A tryptophan in a loop, with aromatic neighbours on the nearby strands, marks the site this nanobody is modelled against. The target is a YwqK family antitoxin from a Gemmatimonadota bacterium. Every structure and effect here is predicted, and none comes from a binding measurement.

Target: MTRILSLIGVVLVVGCGGPEPRDMETLQDPEPRDMGTLRGVDGLYLNPEEGQPYSGPVFGENNGKRMTGYLRDGKWDGPFESYHENGQLRRRGTYKDGVEDGPVEEYYDNGQVYEKGTYKDGEPCGEWFEGRTVTYDPC

Starting nanobody: QVQLQESGGGLVQPGGSLRLSCAASGSISDINSMGWYRQAPGKQRELVAAILPGGRLKYADSVKGRFTISRDNAKNTVYLQMNSLKPEDTAVYYCTAILNFDLRRYWGQGTQVTVSS

Predicted starting complex, target first:
Amino acid sequence: MTRILSLIGVVLVVGCGGPEPRDMETLQDPEPRDMGTLRGVDGLYLNPEEGQPYSGPVFGENNGKRMTGYLRDGKWDGPFESYHENGQLRRRGTYKDGVEDGPVEEYYDNGQVYEKGTYKDGEPCGEWFEGRTVTYDPC
Amino acid sequence: QVQLQESGGGLVQPGGSLRLSCAASGSISDINSMGWYRQAPGKQRELVAAILPGGRLKYADSVKGRFTISRDNAKNTVYLQMNSLKPEDTAVYYCTAILNFDLRRYWGQGTQVTVSS
């Protein structure tokens, strides 16, 4: 017996030893695409042969600096992370329709905070740290 | 590595016009967006105008109808035409670009715009 709530207002599944939810395969995210295989045009990432905008997870590395992120219709959309050459986190942010929207954190290569705050449609909003606390218009 | 070179700033009277230019050089084939920010003394840096992915234009409310951003892709240059300038437009104007790879933001050194009688 399986009790499953969809979406919002989840009913917890309290299993009574029924086997059959196990038969649903967990679908995984597609393998991340190497960004070096995509073509950048006007801020969009395209499949080079057909010119269609790419959607899906991506990764990249340049001179020991690596990143991961997500594209939707050729634009950044979702979580983004990049790293310093020493492997420590440099930047973690959230994108929507190609621009920063949501929390962002950026660090020096020694792990100290460089800046931290929130973007709304590419603009800083709310409380920020930029070496000192700064207040922008509310998000 | 990308370098941004601004030009076109200066002193102008209220109601006047200026055109700022910013040329990008270096590894520029992979630019996500370009734009202009400004910072007046004692104030926070604010977006003025940007060309975003897919060509979407964005302006601060305070400059809509007076400022126009444009881009010459062949020259990797972004322009800001500033008309009907007001004293409150006085600031250092910074060119900025974001590259598509690691979304690294680059800044120019800034150009002073002063609107005064």

Numbering is sequential along each chain, without an antibody scheme. Substitutions are always in the binder, and each round is compared with the reference, the best design so far.

## Round 1: P53T

P53 in CDR2 rests against the target's G43, K75 and G98. With P53T, the predicted effect is negative. Threonine keeps K75 and G98 but loses G43, and new CDR3 contacts do not compensate. The proline ring probably fits this patch better or steadies the loop. The starting design remains the reference.

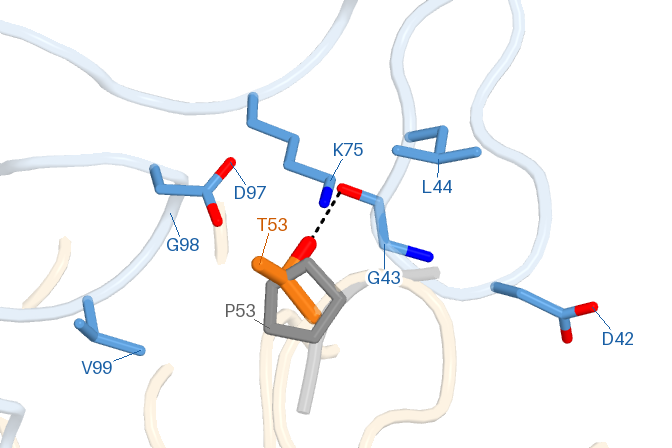
P53T near target G43, K75 and G98, with the old side chain gray, the new one orange and target residues blue. Here and below, any dashes link polar atoms that lie close in one sampled model; the text goes by what most predictions agree on, which may be fewer bonds.

## Round 2: L103F and R104Y

In CDR3, L103 packs against the target's W76, F80 and Y95, while R104 lies near the like-charged target K65. The pair L103F and R104Y ranks far worse and is dropped. The binder shifts: phenylalanine trades target Y95 for M67, and tyrosine leans on target R90. Added bulk may be responsible, but neither substitution can be blamed separately here.

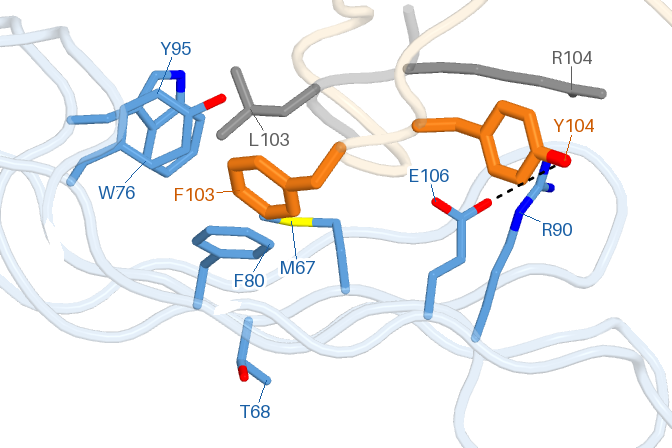
L103F and R104Y beside target W76, F80, R90 and Y95.

## Round 3: L52I and N100S

L52 in CDR2 touches target V99, and N100 in CDR3 lies against target Y45 and hydrogen-bonds to W76. Together, L52I and N100S are predicted to be tolerated, ranking about level with the reference, which stays. Isoleucine still reaches V99, and serine moves the hydrogen bond to Y45. New hydrogen bonds elsewhere may offset lost salt bridges to target D121 and E123.

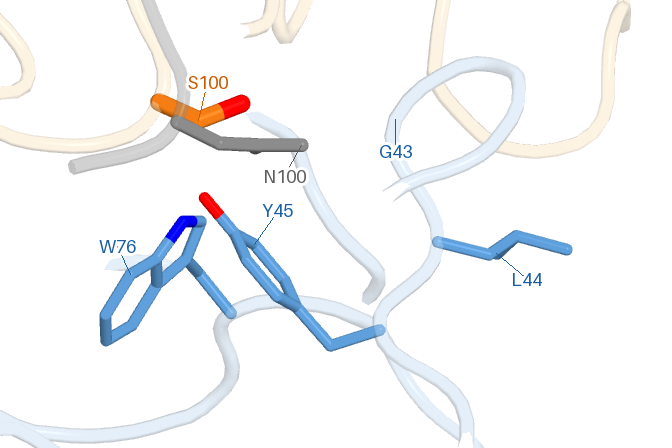
N100S with target G43, L44, Y45 and W76.

## Round 4: D102N

D102 in CDR3 only grazes the target's F80, S82 and R90. D102N scores above the reference and replaces it. Asparagine is just as peripheral, brushing F80 and R90, so local contacts do not explain the gain. Elsewhere, binder D30 leaves target Y45 for G40 to D42, and R104 moves away from target K65. Removing the charge may let the loops settle differently.

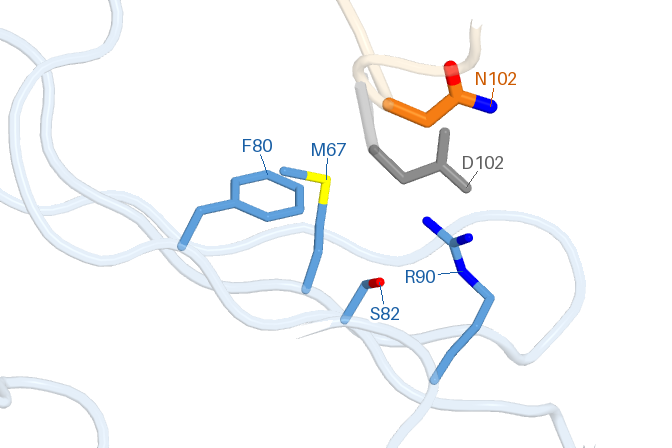
D102N near target F80, S82 and R90.

## Round 5: L103F

L103F now comes alone, replacing the leucine that lies against target W76, F80 and Y95. It is predicted to be severely damaging and is discarded. The binder can no longer be placed with confidence, leaving no contacts to interpret. A rigid ring may be too large for this aromatic cluster.

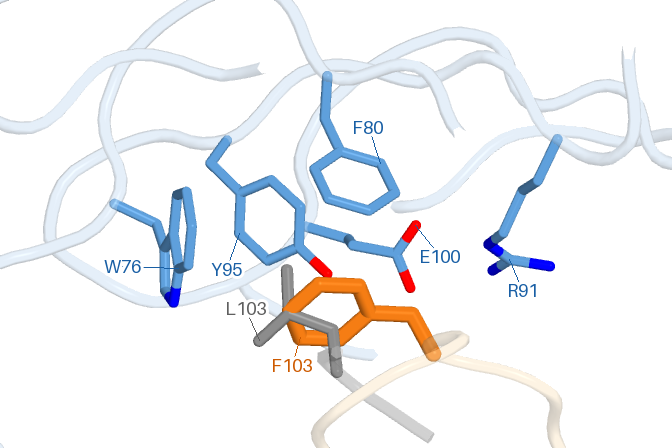
L103F among target W76, F80, R91 and Y95.

## Round 6: F101H

F101 in CDR3 contacts the target's M35, N62 and M67, and its backbone hydrogen-bonds to Y45. F101H ranks better and is carried forward alongside D102N. Histidine gives up that packing and forms a hydrogen bond to N62. A smaller, polar ring plausibly suits this partly polar edge of the site.

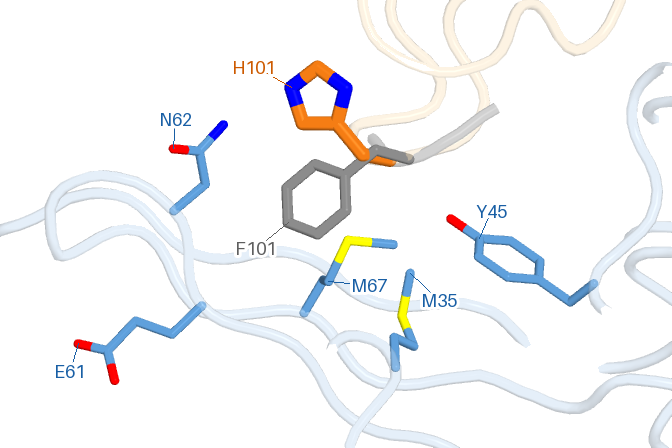
F101H near target M35, Y45, N62 and M67.

## Round 7: L103A

In the current reference, L103 touches target M67, W76 and Y95. L103A is expected to hurt badly, so leucine stays. No reliable binding mode emerges. A lone methyl group probably leaves too much of the hydrophobic surface uncovered.

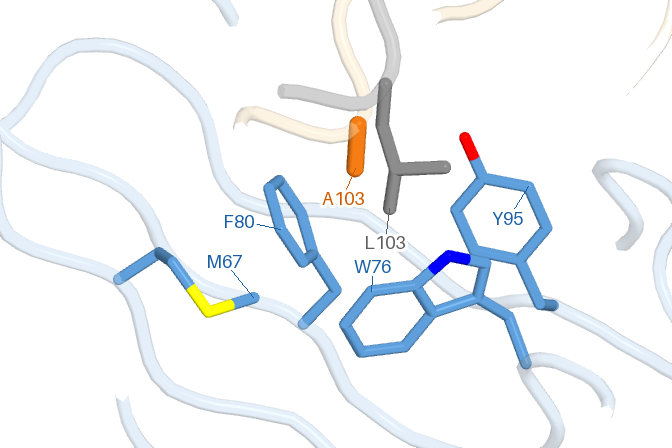
L103A with target M67, W76, F80 and Y95.

## Round 8: L103F and R104H

L103F again replaces the leucine against target M67, W76 and Y95, while R104H replaces an arginine close to the positive target residues K65 and R90. The pair scores far below the reference and is not kept. Its placement is uncertain. Since L103F alone had the same result earlier, this says little about histidine at 104.

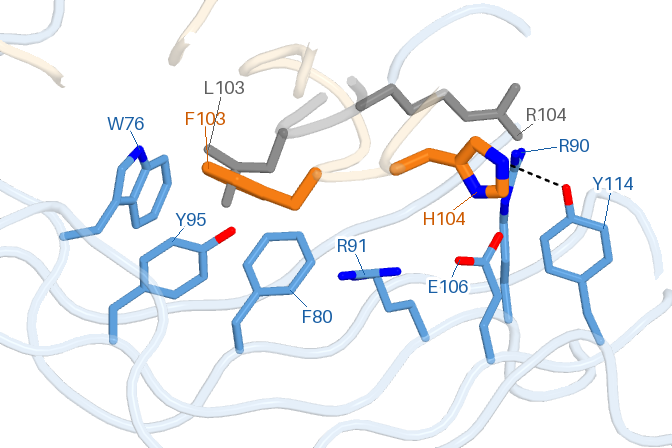
L103F and R104H near target W76, R90, Y95 and E106.

## Round 9: I31L and L52M

I31 in CDR1 makes a backbone-to-backbone hydrogen bond with target G43, and L52 sits on target V99. For I31L with L52M, the predicted effect is negative, and the reference holds. Both contacts survive, while binder framework residue Q44 loses a hydrogen bond to target T135 and CDR3 gains backbone bonds. These mixed changes give no clear cause, and the two substitutions cannot be separated.

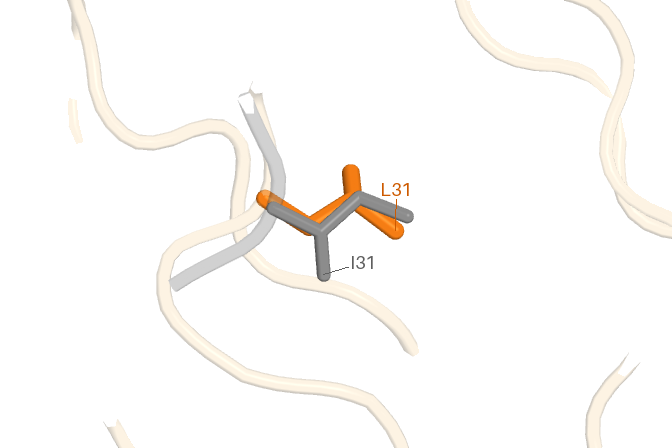
I31L, with no target residue close enough to draw.

## Round 10: L103F

L103F is tried singly in the design carrying F101H and D102N, where leucine meets target M67, W76 and Y95. It ranks far worse and is set aside. Again the model finds no dependable placement, suggesting that the neighbouring histidine makes no extra room for the ring.

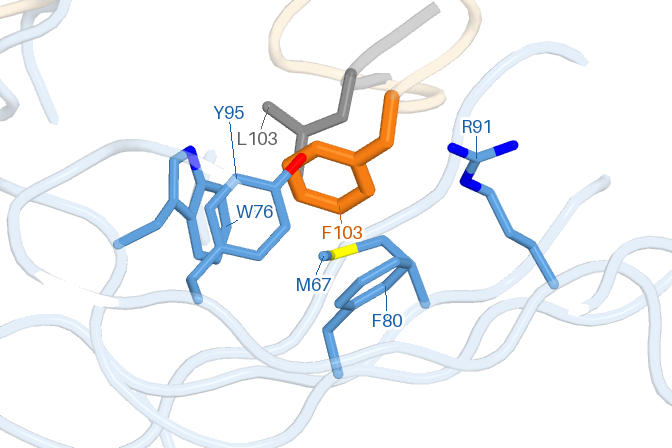
L103F beside target M67, W76, F80 and Y95.

## Round 11: I31S

I31S changes the CDR1 residue whose backbone pairs with target G43. It is predicted to be strongly damaging, and isoleucine is retained. The backbone bond persists, but binder N100 loses its packing on target G43 and a hydrogen bond to W76. Isoleucine may therefore support the binder's loops from within, a job that serine would do poorly.

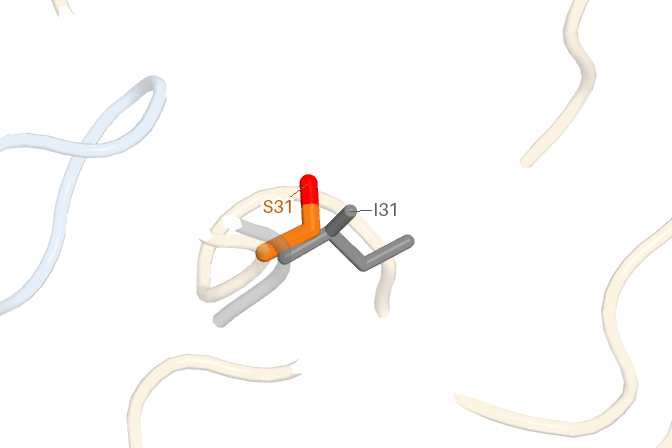
I31S, shown without target residues because none is near enough.

## Round 12: D30N and R104H

D30 in CDR1 lies against target G40 and hydrogen-bonds to the G43 backbone, while R104 is near target K65 and R90. D30N with R104H is predicted to be advantageous and becomes the reference. Asparagine keeps the old contacts and adds a bond to the target's L44 backbone. Histidine hydrogen-bonds to target E106 and packs against it and Y114. An extra backbone bond and relief of charge repulsion are both plausible causes, though neither substitution is tested alone.

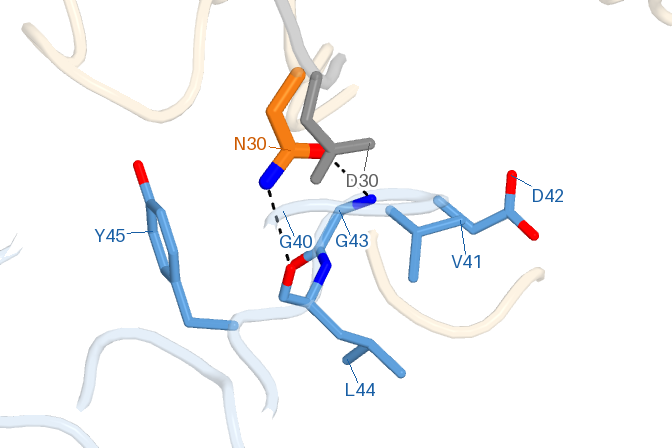
D30N along target residues G40 to Y45.

## Round 13: R105A

R105 in CDR3 forms a salt bridge with target E100, and its backbone hydrogen-bonds to target Y114. R105A scores far below the reference and is dropped. The model cannot confidently position the variant. Alanine cannot make the salt bridge, which suggests that this charge pair helps anchor the loop.

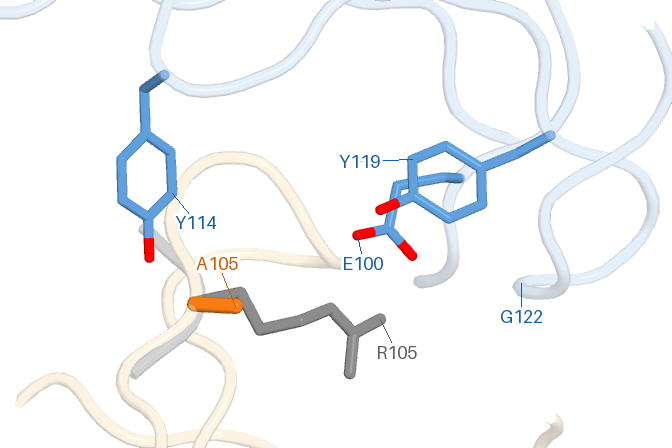
R105A laid onto the earlier design's pose, near target E100 and Y114.

## Round 14: L103T

L103 now packs against target W76, F80 and Y95, with a backbone hydrogen bond to R91. L103T is expected to hurt greatly and is not adopted. Threonine still touches all three aromatics, but the R91 bond disappears, and binder N102 and H104 lose their bonds to target R90 and E106. A shorter, more polar side chain apparently seats the loop less well.

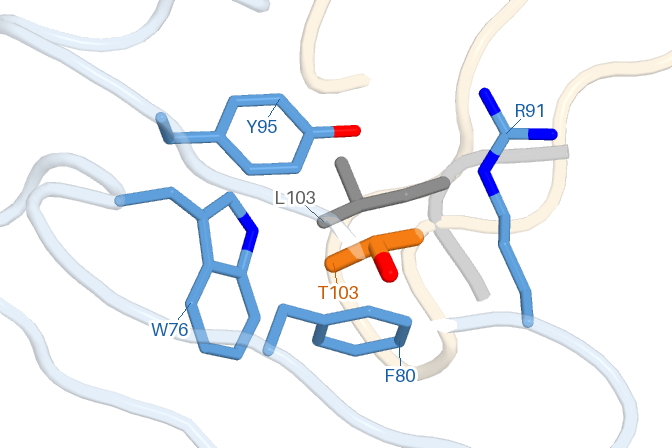
L103T with target W76, F80, R91 and Y95.

## Round 15: L103G

L103G removes the side chain that meets target W76, F80 and Y95, at the residue whose backbone bonds to R91. The predicted effect is strongly negative, and the reference is unchanged. Glycine only skims F80, R91 and Y95, and binder N100 and H101 lose their backbone bonds to target Y45. Lost packing and added flexibility probably both contribute.

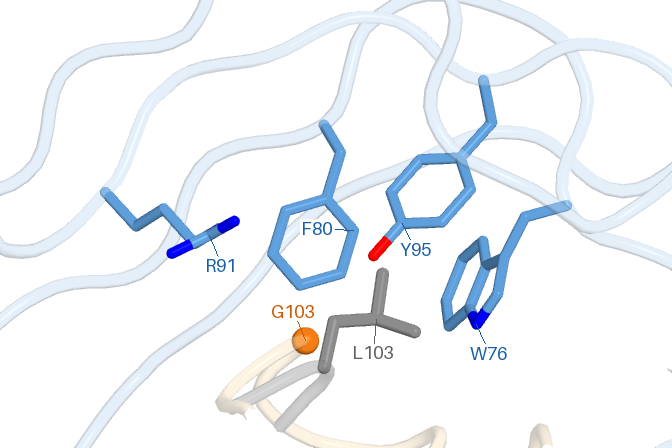
L103G near target W76, F80, R91 and Y95.

## The resulting design

The best design comes from round 12 and carries D30N, F101H, D102N and R104H. It ranks far better than the start, with a confidently predicted interface.

Final nanobody: QVQLQESGGGLVQPGGSLRLSCAASGSISNINSMGWYRQAPGKQRELVAAILPGGRLKYADSVKGRFTISRDNAKNTVYLQMNSLKPEDTAVYYCTAILNHNLHRYWGQGTQVTVSS

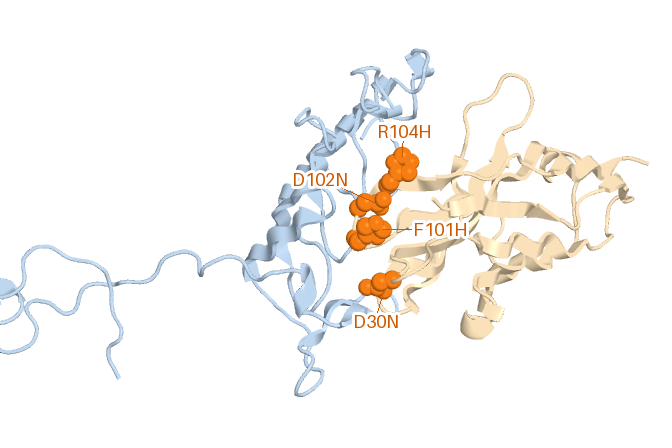
The whole final complex, with the target pale blue, the binder pale orange and the side chains that differ from the start as orange spheres.

## What this target asks of a binder

The predictions favor leucine at binder position 103, against the target's W76, F80 and Y95, and arginine at 105, paired with target E100. Around these anchors they favor polar, largely uncharged side chains: histidine at 101, asparagine at 102 and, as a pair, asparagine at 30 and histidine at 104. The final CDR3 also makes backbone hydrogen bonds to target Y45, W76, R90, R91 and Y114.

Outside CDR3, the models prefer isoleucine at 31 and proline at 53. Binder L52 covers target V99, and R56 and K58 meet the acidic target D121 and E123, although those two basic residues are never varied.

The changes to avoid, on these predictions, are phenylalanine, threonine, alanine or glycine at 103, alanine at 105, serine at 31 and, less severely, threonine at 53.